Substitutions in a minibinder against a DUF222 protein

The target was a DUF222 domain-containing protein from Pseudonocardiaceae.

Target sequence: MSWEDFYRRRDALDAAVTAACARSDARLPAVAEDPLAGSSMGTEDLISTEGIAAALHYRWMLLLTSRVDLALLEAERTRGDRVEAVTSAWHRTAETEPALRRVLDANPVPEASLAREHRMLALAAGLAEDGDSEDDVDRIGATFLGLVRSAPKPATRRSPLSGLLRKLALTA

Starting binder sequence: MKLEELLEFMSNRMEEEIDDEDELKVFRKRVEEAKELIKNIDDDEKKLEIIMEFFGAIYPGVAEIFEEAEKKLK

The predicted pose of the binder on its target:
Amino acid sequence: MSWEDFYRRRDALDAAVTAACARSDARLPAVAEDPLAGSSMGTEDLISTEGIAAALHYRWMLLLTSRVDLALLEAERTRGDRVEAVTSAWHRTAETEPALRRVLDANPVPEASLAREHRMLALAAGLAEDGDSEDDVDRIGATFLGLVRSAPKPATRRSPLSGLLRKLALTA
Amino acid sequence: MKLEELLEFMSNRMEEEIDDEDELKVFRKRVEEAKELIKNIDDDEKKLEIIMEFFGAIYPGVAEIFEEAEKKLK
């Protein structure tokens, strides 16, 4: 595999987000290409909408989990509430990645990908433990995320965590 | 073989850019998760995709570090 192939695939994912966000429904293109029907070799690099959504959700998880971990370190130091820290981190991630979040909201994400997010949130917020069954942890995390998304957004005052993530996202 | 070395090289280079102790802890935790993820994958193309997506998601300047790694690890 060449490094150029990797960059081209990343550019295609970024283009998919941009194209979806230009649509009023934010839906990813559903494309099945016949490579022999005269389409360029670039079209065989297109992944299914399910695969695109999974890749975008992995990107979301990298950003979200890092912000949650930083929020929990700060909450530990200030004796703050873990549920509030995780809730705030989720909203802050969505605010810094509005295009990504919009696409993920509008398109089906594979159940395995969602289960990873549910598990991470449930454990991070202290609502579940490693010994709990996978089904219970998933249900707890899904319920918690539903509450997070329906809750009023926290005040937009700048925090130390936003400064860190700004450095990682903007200056790099 | 070389892809695990690539991950290690790139993580070490990015650690040089991280001054805050909390940020470093979180970065290292993400790197260990990436190492664990690729450990069970036999397909080098898939390993590479994971490594590059990991660093590309958190560091937009990854191309320069990657070119440096490519020269040293070939």

All structures and effects on binding were computed rather than measured.

The first mutant changed binder Leu48 to Ile and Gly61 to Pro, with the starting design as the reference. Leu48 had rested against target Met1, while Gly61, in a loop, had no lasting contact. The pair was predicted to weaken binding. The mutant could not be placed reliably on the target, so no contacts explained the loss.

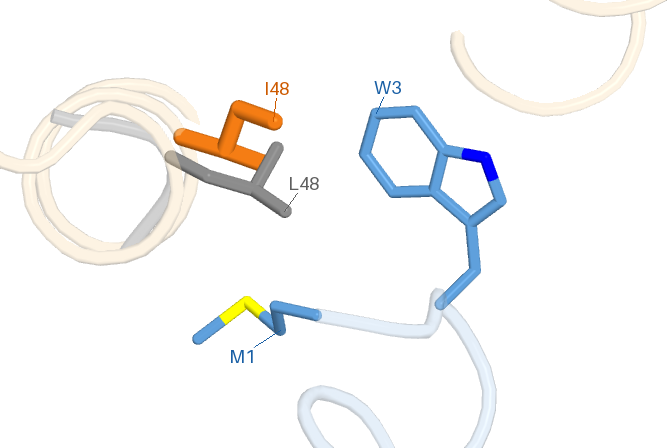
Binder Leu48 to Ile, overlaid on the earlier pose near target Met1 and Trp3, with the old side chain gray, the new one orange and target residues blue. In every panel, a dashed line is a polar contact in that particular model; the description keeps to bonds found in a majority of the models.

Binder Ile58 to Tyr, in helix 3, was paired with Pro60 to Leu in the adjoining loop. Neither original residue had touched the target consistently. This mutant came out far behind in the prediction. Its binding position was uncertain, and one possibility was that the original residues helped shape the turn out of helix 3.

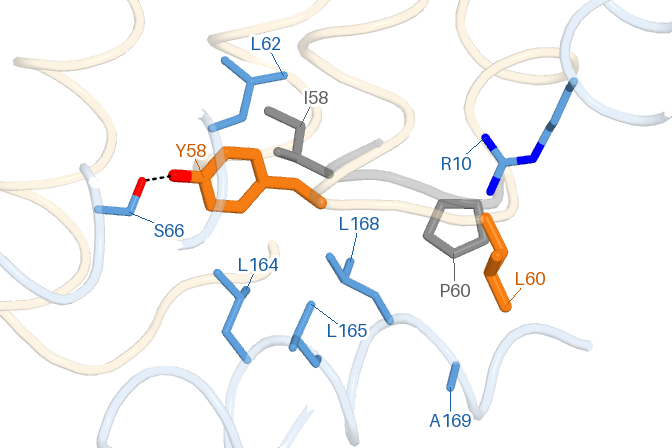
Binder Ile58 to Tyr and Pro60 to Leu, with target residues including Arg10, Leu62, Leu165 and Leu168.

Next came binder Ile58 to Lys and Phe66 to Ala. Only Phe66, in helix 4, had a steady partner, target Trp3. The calculation strongly disfavored the pair. No dependable complex emerged, although losing an aromatic contact or putting a charge at a hydrophobic position could each have been costly.

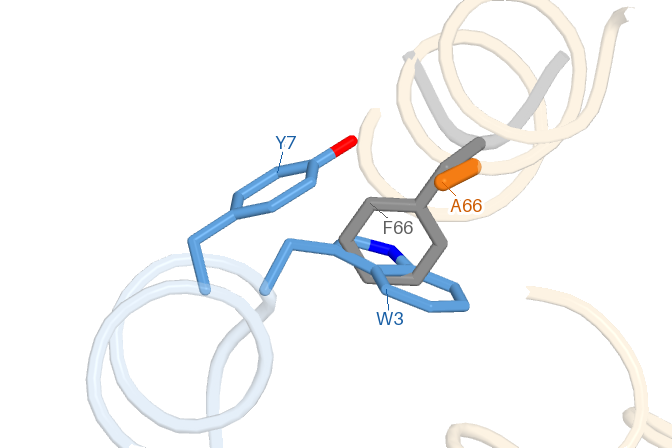
Binder Phe66 to Ala, with target Trp3 and Tyr7.

In binder helix 3, Leu48 to Val was combined with Met52 to Tyr. Leu48 had touched target Met1, and Met52 had lain against target Trp3 and Phe6. The result was a poorer predicted binder. It had no reliable placement; valine's low helix propensity and tyrosine's rigid bulk were both possible causes.

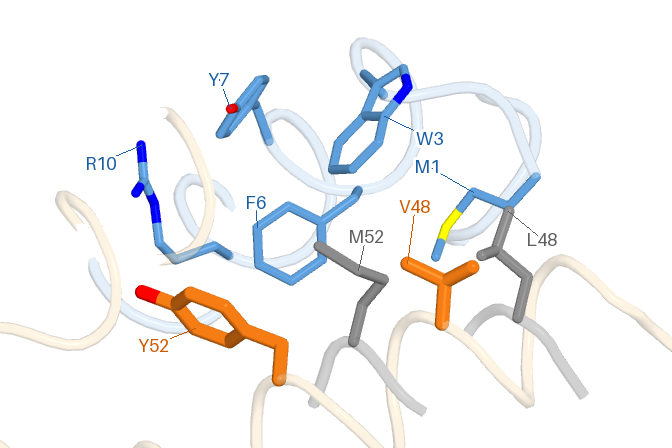
Binder Met52 to Tyr and Leu48 to Val, with target Met1, Trp3, Phe6, Tyr7 and Arg10.

Another mutant carried binder Glu23 to Phe and Pro60 to Trp. Glu23, in helix 2, had only grazed target Leu70, and Pro60 had no regular partner. The substitutions were expected to hurt binding greatly. Again the placement was too uncertain to interpret, though a second large loss involving Pro60 suggested a structural role for it.

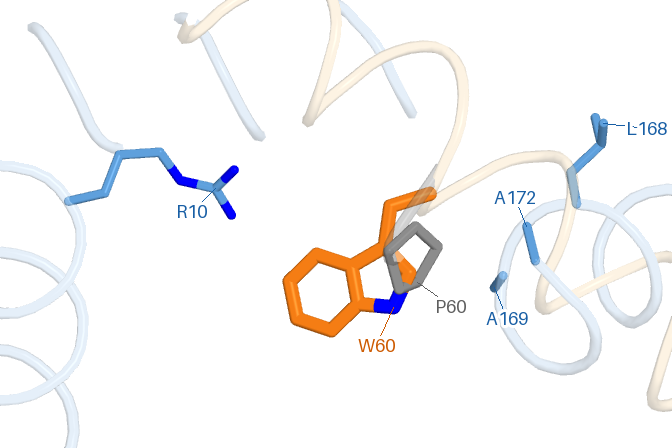
Binder Pro60 to Trp, overlaid on the earlier pose, with target Arg10, Leu168, Ala169 and Ala172.

Three substitutions were made together in binder helix 3: Glu49 to Val, Gly56 to Ser and Ala57 to Val. Glu49 had touched target Met1 and formed a salt bridge with Arg9. Gly56 had just reached target Arg10, and Ala57 had brushed target Arg59, Leu62 and Leu63. The mutant came out ahead in the prediction and became the reference. Val49 packed against target Arg9, Ser56 against target Phe6, and Val57 against all three residues that alanine had brushed, while binder Glu45 lost target Met1. Fuller packing probably outweighed the lost salt bridge, but no single substitution could be credited.

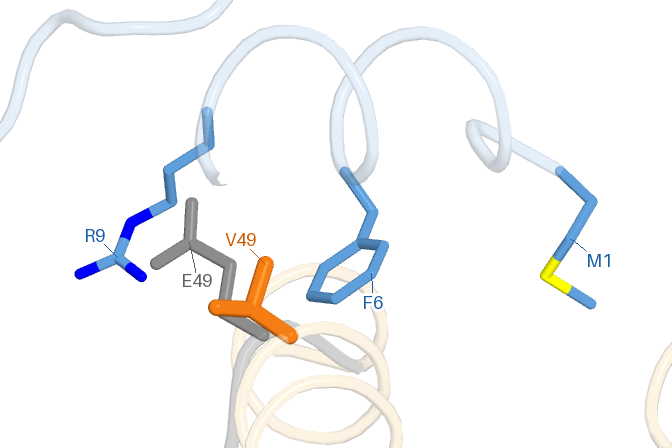
Binder Glu49 to Val, with target Met1, Phe6 and Arg9.

On this background, binder Glu45 to Asp accompanied Phe66 to Tyr. Glu45 now lacked a steady contact, and Phe66 lay against target Trp3. Predicted binding was essentially unchanged, and the reference stayed. Asp45 found no partner, and Tyr66 kept the Trp3 contact, suggesting that either ring could serve. Target Trp3 also gained packing from binder Ala63 and lost it from binder Glu70.

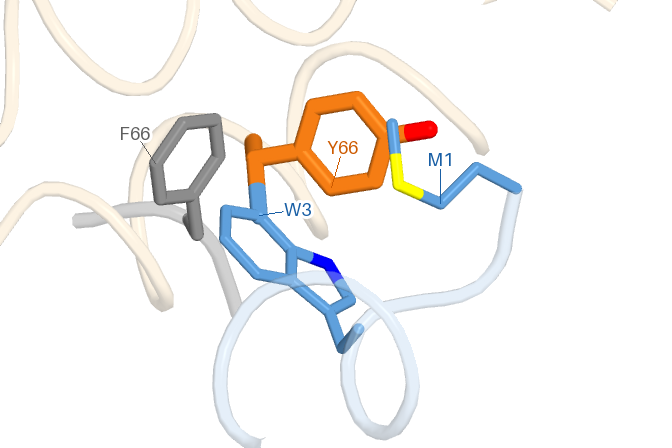
Binder Phe66 to Tyr, with target Met1 and Trp3.

Binder Met1 to Ala was tried with Glu70 to Lys. The binder's Met1 had skimmed the target's own Met1, while Glu70, in helix 4, had packed against target Trp3 and hydrogen-bonded to it. The calculation showed no clear preference, so neither was kept. Ala1 had no steady contact, Lys70 retained the packing alone, and binder Glu45 regained target Met1. The hydrogen bond therefore seemed dispensable.

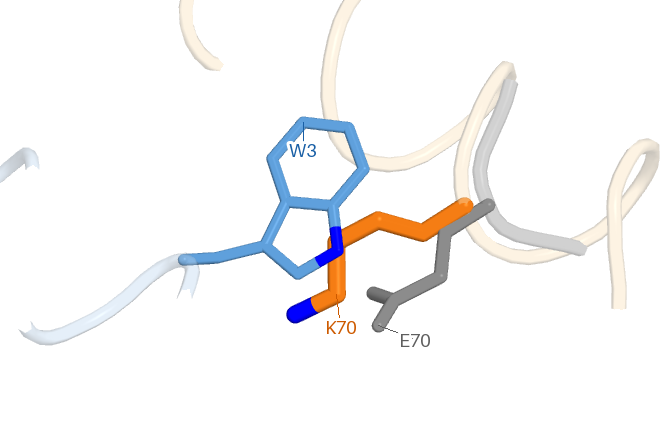
Binder Glu70 to Lys beside target Trp3, with the old binder overlaid on the new pose.

The next mutant combined binder Glu53 to Trp, Val57 to Ile and Glu70 to Val. Glu53, in helix 3, had touched target Tyr58 and paired with Arg59; Val57 had met target Arg59, Leu62 and Leu63; and Glu70 had engaged target Trp3. The calculation disfavored the combination. The binder shifted, with Trp53 against target Phe6, Leu13 and Tyr58, Ile57 keeping the same partners and Val70 disengaged. Binder Arg30 gained a hydrogen bond to target Ser66, but binder Leu48 and Val49 lost contacts. The new packing apparently failed to repay these losses and that of the salt bridge.

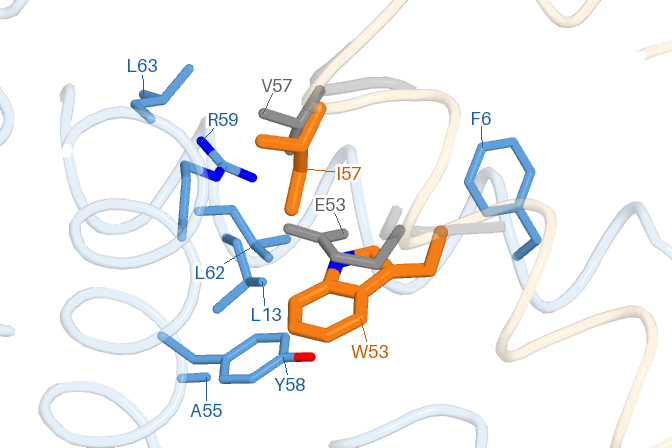
Binder Glu53 to Trp and Val57 to Ile, with target residues including Phe6, Leu13, Tyr58, Arg59 and Leu62.

Binder Glu45 to Asp was then paired with Met52 to Leu. Glu45 had no stable partner, whereas Met52 sat against target Trp3 and Phe6. This was a better predicted binder, and both substitutions were carried forward. Asp45 touched target Met1 and Leu52 kept both aromatic partners, although binder Val49 lost target Arg9. Since the earlier Asp45 mutant had been neutral, the less flexible leucine was a plausible source of the gain, though it was not tested alone.

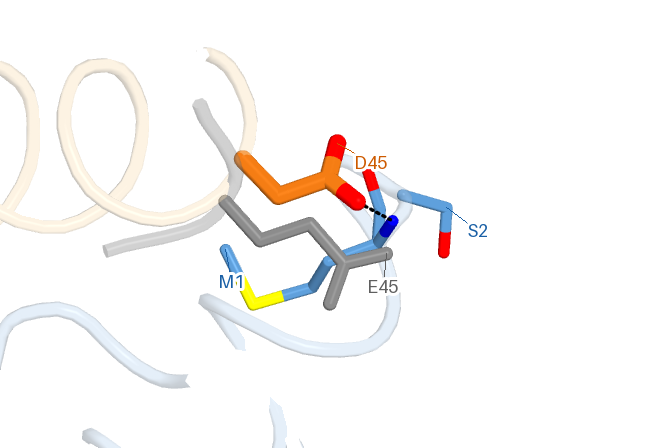
Binder Glu45 to Asp, with target Met1 and Ser2.

Two binder lysines were replaced, Lys25 to Phe in helix 2 and Lys46 to Leu in helix 3. Lys25 had leaned on target Leu73, and Lys46 had lightly touched target Gly42. The pair was expected to hurt binding. Phe25 kept the same partner, Leu46 had none, and binder Val49 regained target Arg9. These contacts did not clearly explain the decline.

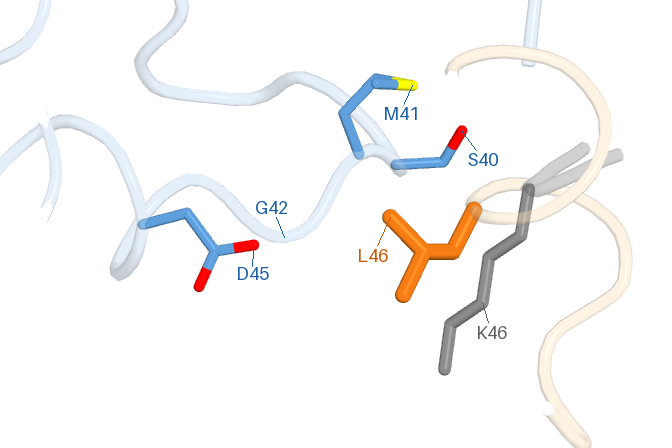
Binder Lys46 to Leu, with target Ser40, Met41, Gly42 and Asp45.

Binder Glu23 to Trp came with Lys46 to Asn. In the reference, Glu23 packed against target Leu70, and Lys46 grazed target Gly42. The mutant fell behind in the prediction. Trp23 reached target Ser66 as well as Leu70, while Asn46 made no lasting contact. Both mutants lacking Lys46 had lost ground, hinting that lysine suited this target loop, though each carried a second substitution.

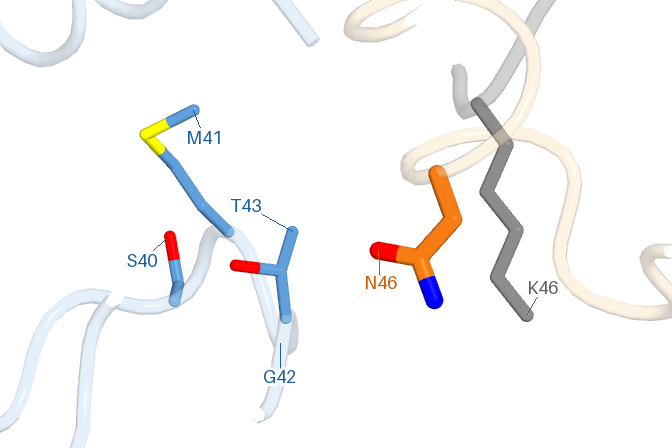
Binder Lys46 to Asn, with target Ser40, Met41, Gly42 and Thr43.

Binder Glu53 to Asp was combined with Val62 to Tyr in helix 4. Glu53 had formed a salt bridge with target Arg59, and Val62 had no steady contact. The calculation favored this mutant, which became the reference. Asp53 kept the bridge and touched target Phe6, as did binder Ser56. Tyr62 also packed against target Phe6 and hydrogen-bonded to Arg10. A ring tipped with a hydroxyl probably suited these aromatic and polar neighbors, although its effect was not isolated.

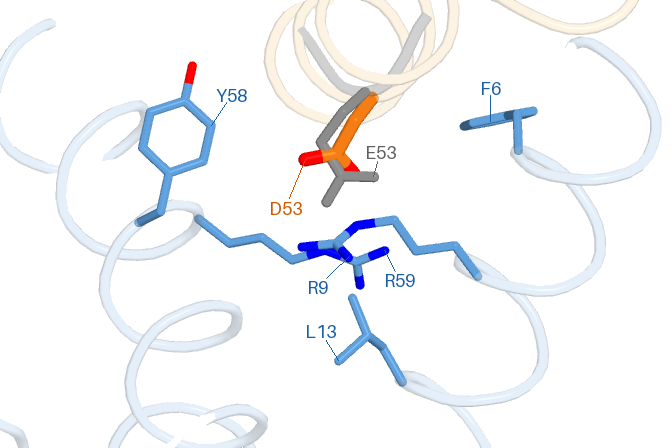
Binder Glu53 to Asp, with target Phe6, Arg9, Leu13, Tyr58 and Arg59.

Binder Ser56 to Leu and Glu70 to Met replaced residues that had rested on target Phe6 and Trp3, respectively. They were predicted to weaken binding sharply. The binder moved, placing Leu56 against target Phe6, Arg9 and Arg10, and Met70 against target Met1. Binder Leu52 traded target Trp3 for Arg9, binder Asp53 switched its bridge to target Arg9, and binder Tyr62 lost its hydrogen bond. The larger residue at position 56 may have pushed the surrounding interface out of register.

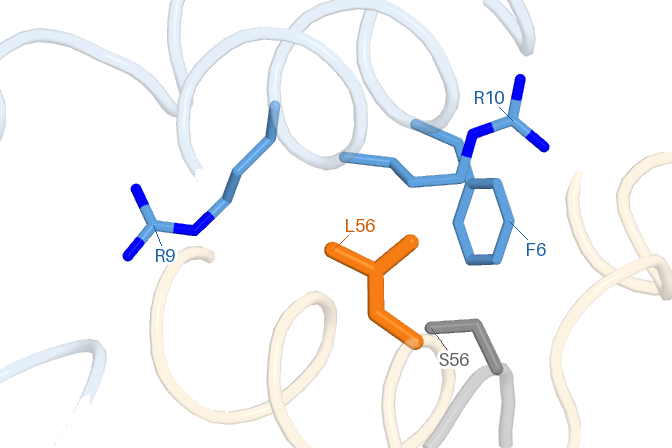
Binder Ser56 to Leu, with target Phe6, Arg9 and Arg10.

Binder Asp43 to Leu, in a loop, was tested with Leu48 to Val. Asp43 had marginal contact with target Met41, and Leu48 now packed against target Ser2. A much poorer predicted binder resulted. Leu43 had no stable partner, and Val48 scarcely reached Ser2. Every mutant with a beta-branched residue at position 48 had fared badly, consistent with a preference for leucine's shape, though losing Asp43 might also have destabilized the start of helix 3.

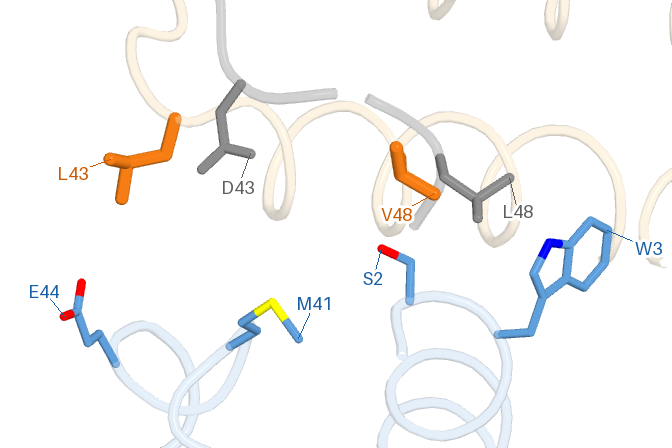
Binder Leu48 to Val and Asp43 to Leu, with target Ser2, Trp3, Met41 and Glu44.

Binder Asp53 to Glu was paired with Gly61 to Asn. Asp53 had touched target Phe6 and bridged to Arg59, while Gly61 had no regular contact. The pair was predicted to strengthen binding and was kept. Glu53 still touched target Phe6, but now packed against target Arg9 and formed its salt bridge there. Asn61 made no steady contact. Glutamate's reach may have suited the remodeled interface, or asparagine may have helped the loop; the two effects could not be separated.

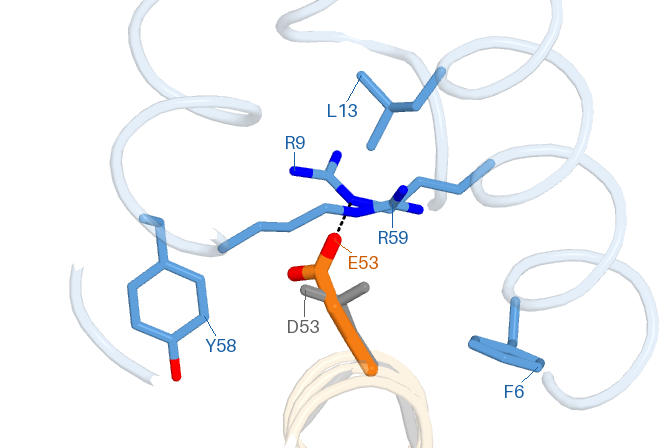
Binder Asp53 to Glu, with target Phe6, Arg9, Leu13, Tyr58 and Arg59.

This mutant was the best overall, far ahead of the start in the prediction and with a confidently modeled interface. It carried Glu45 to Asp, Glu49 to Val, Met52 to Leu, Gly56 to Ser, Ala57 to Val, Gly61 to Asn and Val62 to Tyr.

Final binder sequence: MKLEELLEFMSNRMEEEIDDEDELKVFRKRVEEAKELIKNIDDDDKKLVIILEFFSVIYPNYAEIFEEAEKKLK

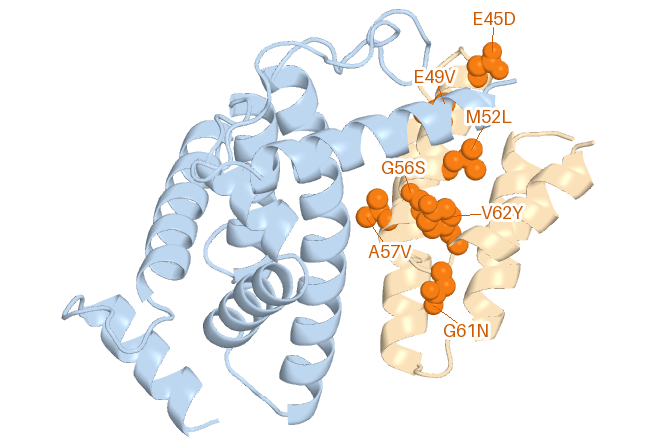
The final complex, with the target pale blue, the binder pale orange and side chains that differ from the start as orange spheres.

The predictions favored a binder that covered target Trp3 and Phe6 with aliphatic side chains at positions 48, 49 and 52, a small serine at 56, and aromatic rings at 62 and 66, with Tyr62 also hydrogen-bonding to target Arg10. They favored a compact hydrophobic residue at 57 against target Arg59, Leu62 and Leu63, and an acid at 53 within reach of target Arg9 or Arg59. In helix 2, binder Val26 packed against target Ser66, Asp69 and Leu70, binder Asp22 paired with target Arg77, and binder Lys29 and Arg30 paired with target Asp69, although these four positions were never varied.

Disfavored mutants included those with bulky replacements at binder positions 23, 53 or 56, beta-branching at 48, tyrosine at 52, alanine at 66, or loss of Lys46, Ile58 or Pro60. Because substitutions always came in groups, each of these preferences remained an inference.